The binder covered a patch of the target where the oily side chains of several strands met those of a short helix, with charged and polar residues around the rim. The target was a CYTH domain-containing protein from unclassified Candidatus Altiarchaeales, and the binder was a helical minibinder of 69 residues.

Target sequence: MLEVEIKAPCKDLEERLVELGAKKVGAEKHEDIYFNPPHRDFRESDKVLRVRRVDGRYFLTYKGPRIDSEMKIREEIEIPTELEIIEILRSLGFKDTAIVRKRRKIFRLKNLIVNLDRVENLGNFIEIESRHYRERDKLFELLEELGIDREKSTTKSYVELLEEKR

Starting binder: MSEFEREMSEQAKKLKPAVEEGDPEKIERNVIEILRIVKRNPDSGGGSQAKKFAKFLLEIVEESMEEAQ

Folding the sequences together gives this model.
């Protein structure tokens, strides 16, 4: 199934989400280290290789290029790993390109996942996602119900947003 | 030998020479393929895949650095 997501800068919306019926399902600290192979920039080929630390646990994530825009499907592989993977990747020639640190509160509202992020050096964001492309309009409807103009939404990654502020 | 171990061993035969040659495109492809192997061979018991993946890569790095000397 196609996944859709949008982001927007926001103020603290936790109480408002709960009033709308959202359930808090978790809170996490993320430290994300992004890697490129030495010969190319994965952003140019729509790929991601990332090591994510979540409250002391480590995950290695690969995201392949989006296949067919109508399906908007990409290969996504995430495995648990150990801290040592960072130095192993460097020894294999991969280069650290960015670090994103954030605190995330995770809510579920019907079929939507709603994340309230506090991103270090960037600010507060809401991220709304669904695993069902047909719910795309519901993402914008929720954003507007929360008082956020849909014109303030973006599809840029936090890495891209951080680079724009530098 | 399990299917996971067989697939990982086959991939080692490709990754080690790629590291020794210093071929970054081959290294990238093989690392990603190892991730695919780990993903499609799920472990019902938790973190065993992560330990095997990290140990596998570390061994290849160490062997390749010895050859480069």

All structures and binding effects here were computed and would need confirming by experiment. Each variant was built on, and compared with, the running best, and edited residues always belong to the binder.

## Variant 1: P24N/L58K

Pro24, in helix 2, rested on target Pro38 and His39, and Leu58, in helix 3, on target Ile88. The predicted grip tightened, and this variant became the running best. Both new residues kept the same partners, so the contacts did not explain the gain, although lysine's long carbon stem can plausibly stand in for leucine.

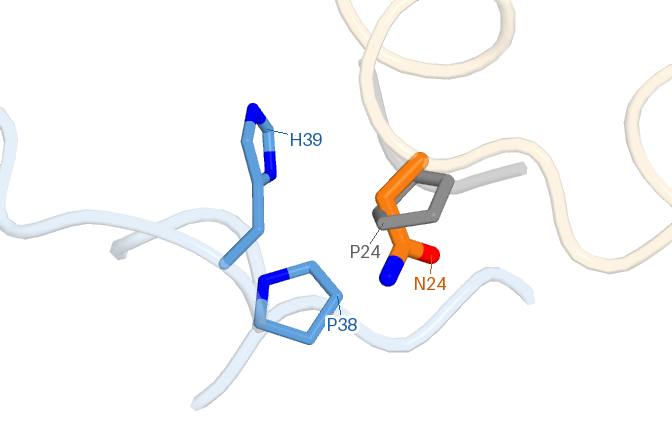
P24N beside target Pro38 and His39, with the old side chain gray, the new one orange and target residues blue. These views use one predicted model apiece and draw its polar contacts as dashes; some don't hold up in repeat predictions, and the text doesn't count them.

## Variant 2: V31A/K39Q

In helix 2, Val31 touched target Phe94, and Lys39 lay against target Ile77 and Ile79. The computed verdict was a large loss. Gln39 stayed on target Ile77 and hydrogen-bonded to the backbone of target Glu76, but Ala31 had no lasting contact. Shortening the valine probably left a gap beside the aromatic ring.

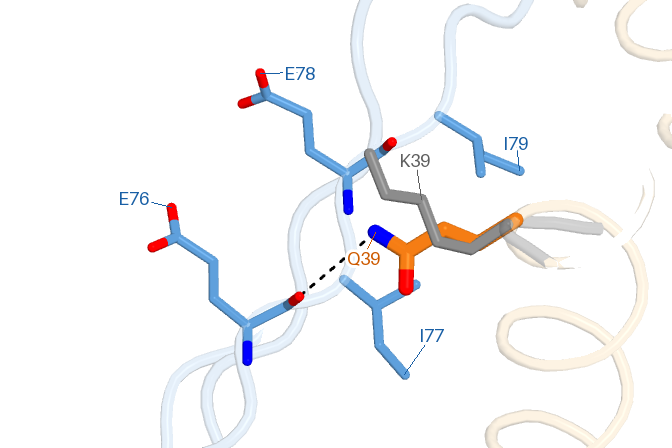
K39Q beside target Glu76, Ile77, Glu78 and Ile79.

## Variant 3: E25M/I32T/F53L

Glu25 touched target His39 and formed a salt bridge with Arg40. Ile32 met target Tyr62, and Phe53, in helix 3, sat on target Leu60, Ile79 and Ile85. This variant was predicted to be a far weaker binder, and could not be placed reliably on the target. Losing a charge pair while shrinking two hydrophobic residues may have removed too much at once.

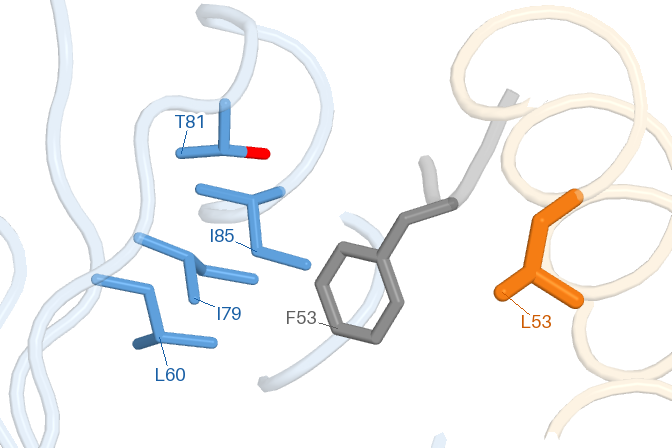
F53L overlaid on the earlier pose, with target Leu60, Ile79, Thr81 and Ile85.

## Variant 4: E28I/L35V/A50K

Glu28 hydrogen-bonded to target His39, touched Phe42 and formed salt bridges with Arg40 and Lys47. Leu35 covered target Leu60, Ile77 and Ile79, while Ala50 sat against target Pro80 and Thr81. The prediction was a far looser complex, with no dependable pose. Isoleucine cannot pair with positive charges, making E28I one suspect among the three edits.

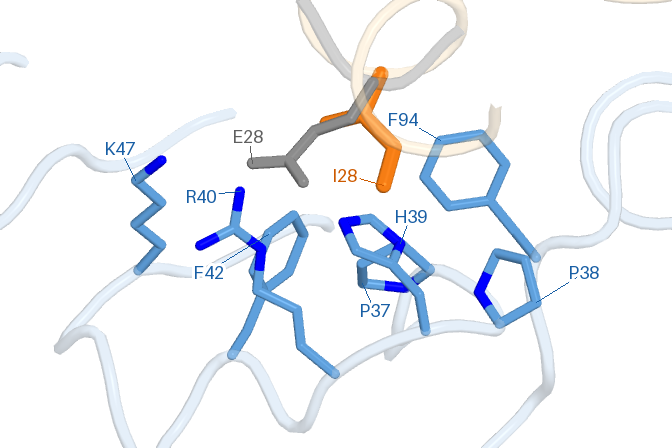
E28I overlaid on the earlier pose, near target His39, Arg40, Phe42 and Lys47.

## Variant 5: R36Y/A50Y

Arg36 paired with target Glu75 and leaned on Ile77, while Ala50 faced target Pro80 and Thr81. These edits sharply reduced predicted binding, leaving the pose uncertain. Tyrosine gave up the charge at position 36 and may have been too bulky at 50.

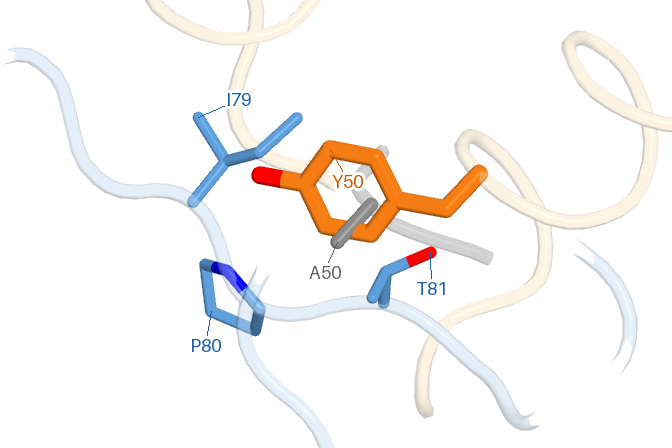
A50Y beside target Ile79, Pro80 and Thr81.

## Variant 6: L35S/K39Q/M65E

Leu35 lay on target Leu60, Ile77 and Ile79, Lys39 shared the two isoleucines, and Met65 had no regular partner. The modelled grip tightened, and all three edits were carried forward. Ser35 only grazed leucine's former partners, Glu65 brushed target Ser91, and Phe53 gained target Thr81. Gln39 again hydrogen-bonded to the backbone of target Glu76, which may have helped, since an amide suits an exposed strand edge. Its presence in this gain also pointed to V31A as the likelier problem in variant 2.

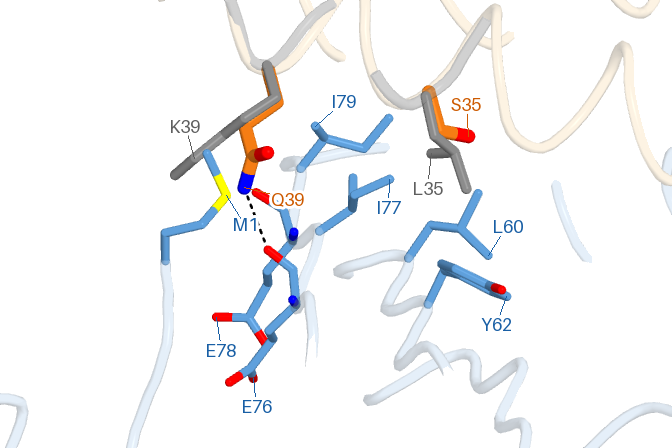
K39Q and L35S near target Leu60, Glu76, Ile77 and Ile79.

## Variant 7: E25Y/I27T

Glu25 made a hydrogen bond to target His39 and a salt bridge to Arg40, while Ile27 touched target Leu92. The computed result was a loss. Tyr25 merely rested on the histidine, and Thr27 still reached the leucine. The missing polar bonds, or threonine's smaller oily surface, could account for the drop.

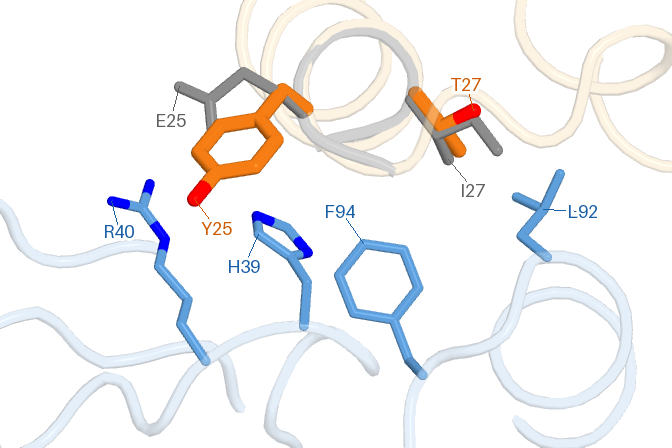
E25Y and I27T with target His39, Arg40, Leu92 and Phe94.

## Variant 8: E28Y/E65Y

Glu28 engaged target His39, Arg40, Phe42 and Lys47, whereas Glu65 only skimmed target Ser91. The variant was expected to bind far more weakly, and no convincing pose emerged. Position 28 had more to lose, since a neutral ring cannot replace a carboxylate between two positive side chains.

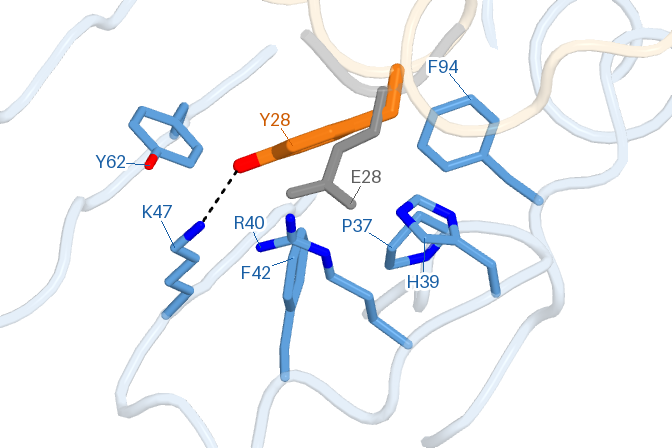
E28Y near target His39, Arg40, Phe42 and Lys47.

## Variant 9: N24K/E65I

Asn24 sat on target Pro38 and His39, and Glu65 lightly touched target Ser91. The complex was modelled as much looser than the running best. Lys24 kept both partners and Ile65 had none, changes too small to explain the loss. A positive charge near the target's basic loop may have been unwelcome.

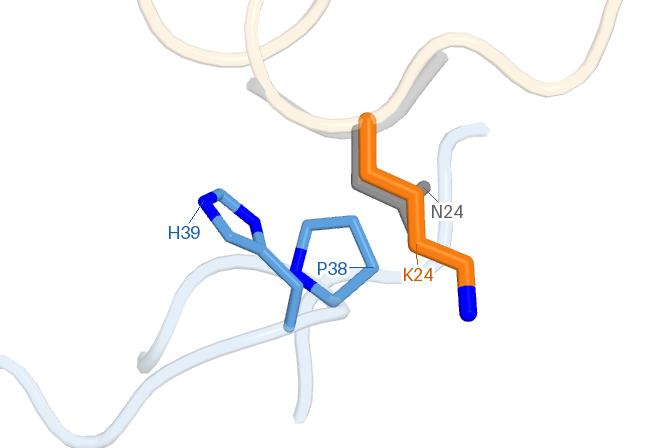
N24K beside target Pro38 and His39.

## Variant 10: R36E/A50T

Arg36 bridged to target Glu75 and touched Ile77, and Ala50 lay against target Pro80 and Thr81. Predicted binding fell steeply, and the binder found no reliable placement. Glu36 would presumably repel target Glu75, and branched threonine may have crowded the loop.

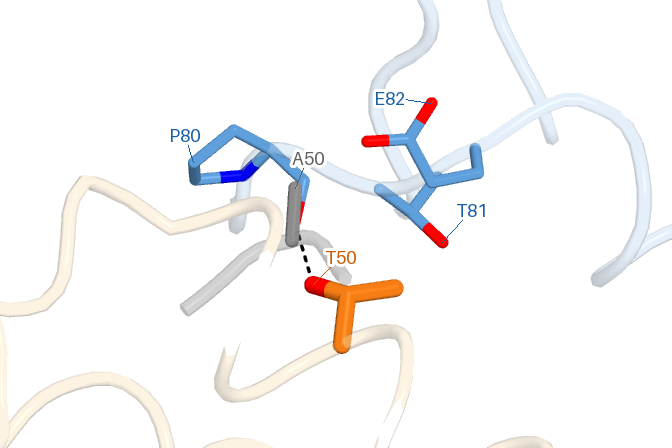
A50T beside target Pro80, Thr81 and Glu82.

## Variant 11: E25D/F53T/I60V

Glu25 bonded to target His39 and Arg40, Phe53 spanned target Leu60, Ile79, Thr81 and Ile85, and the binder's Ile60 had no steady partner. The predicted grip loosened. Asp25 preserved both bonds and Val60 stayed off the target, but Thr53 lost all of the ring's contacts, and Glu28 let go of target His39. Uncovering the hydrophobic patch was probably the main cost.

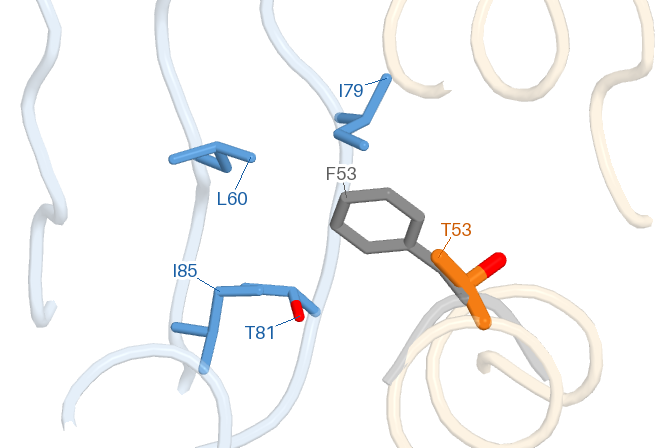
F53T with target Leu60, Ile79, Thr81 and Ile85.

## Variant 12: E28Q/I32A/Q39K

Glu28 held target His39, Arg40, Phe42 and Lys47, Ile32 met target Tyr62, and Gln39 touched target Ile77 and bonded to the Glu76 backbone. The computed verdict was a heavy loss, without a trustworthy pose. Glutamine has glutamate's shape but no charge, so lost salt bridges may have mattered, though the other edits also put contacts at risk.

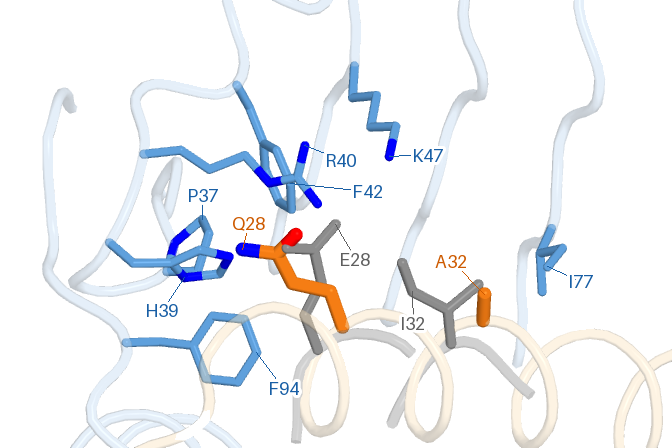
E28Q and I32A overlaid on the earlier pose, near target Arg40, Lys47, Ile77 and Phe94.

## Variant 13: V19L/E20A/V38Q

In helix 1, Val19 only just reached target Leu92, and Glu20 had no consistent contact. In helix 2, Val38 touched target Ile79. This variant was predicted to be a stronger binder and became the running best. Leu19 now settled against target Leu92, Gln38 kept target Ile79, and Ala20 remained free. The longer leucine may have outweighed two losses, those of Glu25's salt bridge to target Arg40 and Phe53's contact with target Thr81.

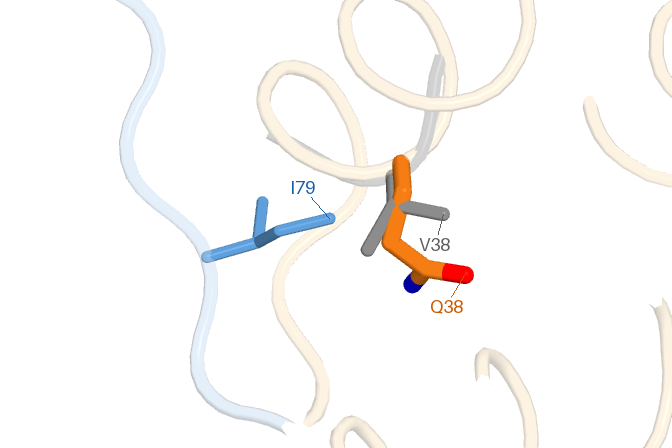
V38Q beside target Ile79.

## Variant 14: E25D/A50G/L57E

Glu25 now only grazed target His39 and Arg40. Ala50 fitted against target Pro80, Thr81 and Glu82, and Leu57 against target Ile88. The modelled complex was far looser, and its pose unresolved. Glycine tends to destabilize helices, and Glu57 would have pressed a charge against an oily surface, so either could have been responsible.

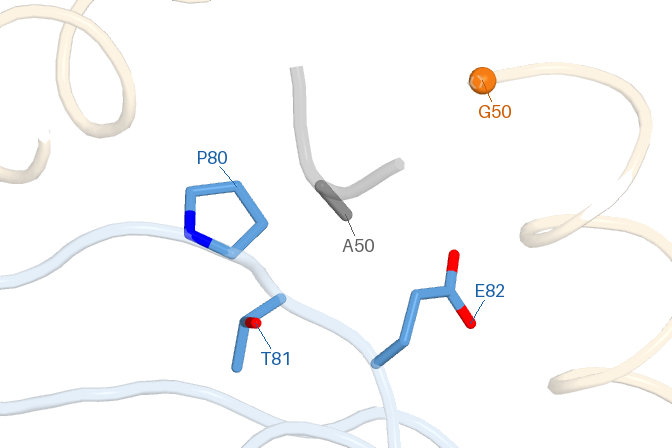
A50G overlaid on the earlier pose, with target Pro80, Thr81 and Glu82.

## Variant 15: L19I/F53D/A54R

Leu19 touched target Leu92, Phe53 covered target Leu60, Ile79 and Ile85, and Ala54 met target Glu82. These edits greatly reduced predicted binding. The binder adopted a different pose, with Ile19 and Asp53 making no lasting contact and Arg54 lying on target Ile67 and Asp68. Burying aspartate in the hydrophobic patch would be costly, which may have driven the move.

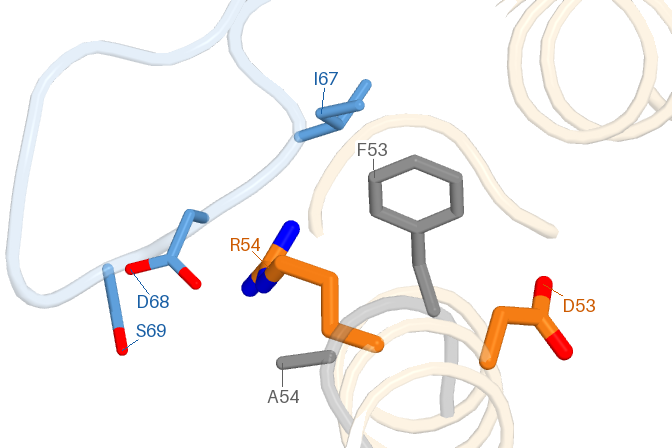
A54R and F53D near target Ile67, Asp68 and Ser69, with the old binder overlaid on the new pose.

## Variant 16: S35F/A54F

Ser35 skimmed target Leu60, Ile77 and Ile79, and Ala54 touched target Glu82. The computed grip loosened. Phe35 reached target Leu49, Leu60 and Ile79, and Phe54 reached target Thr81, Glu82, Ile85 and Ile88. Glu25 regained its salt bridge and Val31 gained target Leu92, yet Ala50 lost all its partners. The rings may have propped helix 3 away from the loop, so added contacts need not mean a better fit.

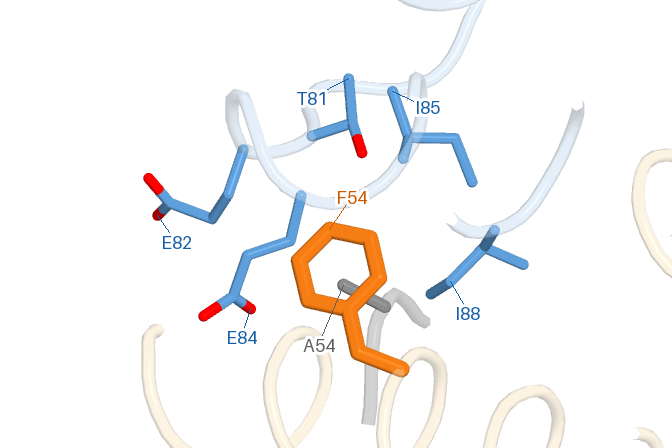
A54F with target Thr81, Glu82, Glu84, Ile85 and Ile88.

## Variant 17: E25D/E28L/A50G

Glu25 brushed target His39 and Arg40, Glu28 engaged both along with target Phe42 and Lys47, and Ala50 sat on target Pro80, Thr81 and Glu82. The prediction was a large loss, with no credible pose. Leucine could not have formed Glu28's salt bridges, and glycine probably weakened the other end of the interface.

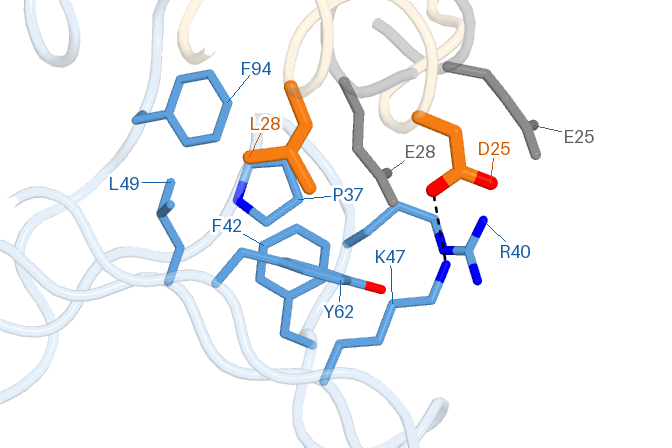
E28L and E25D near target Arg40, Phe42 and Lys47.

## Variant 18: E25K/Q49L/F53L

Glu25 lay at the edge of target His39 and Arg40, Gln49 touched target Pro80, and Phe53 covered target Leu60, Ile79 and Ile85. The variant was modelled as a much weaker binder and could not be positioned with confidence. Lys25 may have repelled the arginine, and leucine may have underfilled the ring's site.

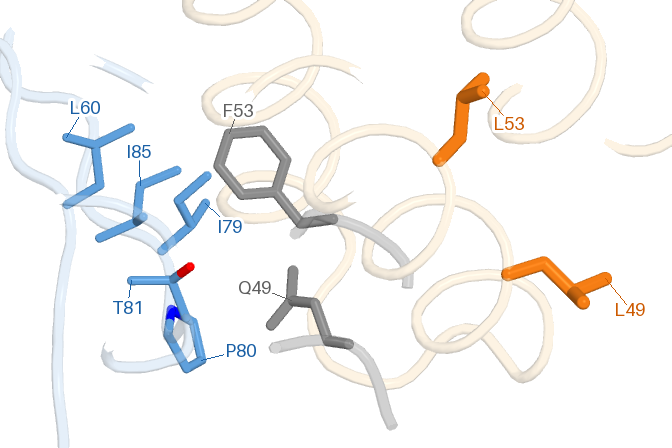
F53L and Q49L overlaid on the earlier pose, near target Leu60, Ile79, Pro80 and Ile85.

## Variant 19: E25D/A54F

Glu25 made slight contact with target His39 and Arg40, and Ala54 rested on target Glu82. Predicted binding was far looser, and the pose was in doubt. Since Asp25 had kept its bonds in variant 11, crowding by Phe54 seemed the likelier cause, although variant 16 had held a pose with that ring.

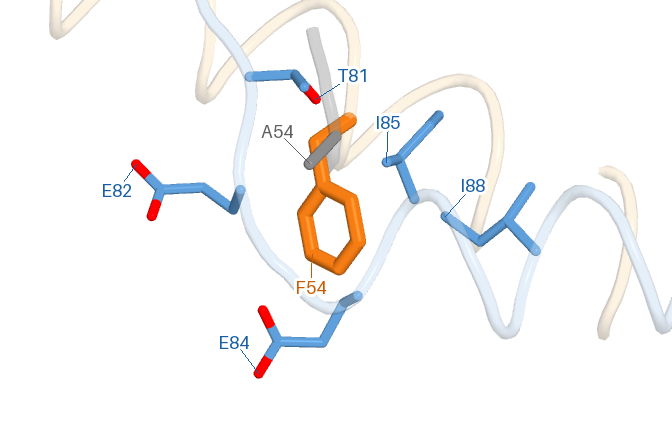
A54F near target Thr81, Glu82, Glu84, Ile85 and Ile88.

## The resulting design

Variant 13 was the best overall, carrying V19L/E20A/P24N/L35S/V38Q/K39Q/L58K/M65E. It was predicted to bind far better than the start, through a confidently modelled interface in which Lys58 also formed a salt bridge with target Glu84.

Final binder: MSEFEREMSEQAKKLKPALAEGDNEKIERNVIEISRIQQRNPDSGGGSQAKKFAKFLKEIVEESEEEAQ

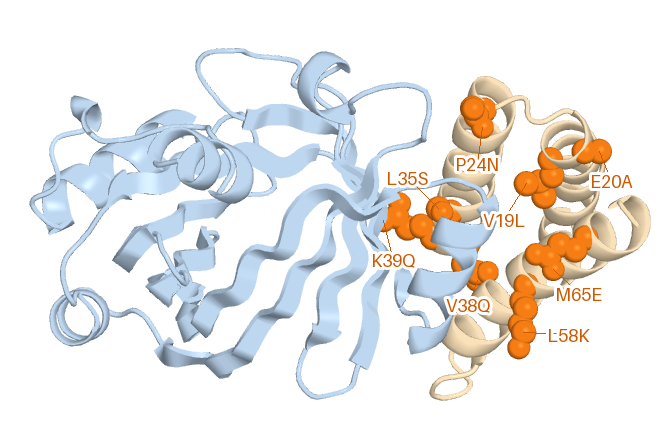
The final complex, with the target pale blue, the binder pale orange and side chains that differ from the start as orange spheres.

## What this target wants

Because edits always came in groups, the preferences of single positions remained inferences. The predictions favored a hydrophobic center, with the binder's aromatic Phe53 on target Leu60, Ile79 and Ile85, Val31 on target Phe94, Ile32 on target Tyr62, Leu57 on target Ile88 and Leu19 on target Leu92. Around it they favored matched polar groups: acidic Glu28 at target His39, Arg40 and Lys47, basic Arg36 at target Glu75, and the Gln39 amide at the target's Glu76 backbone.

Alanine suited binder positions 50 and 54, close against the target's loop from Pro80 to Glu82, and a small serine was tolerated at 35. The predictions argued against removing the charge at 28 or 36, shrinking Phe53 or Val31, placing lysine at 24 or 25, and putting glycine at 50 or anything larger than alanine at 50 or 54.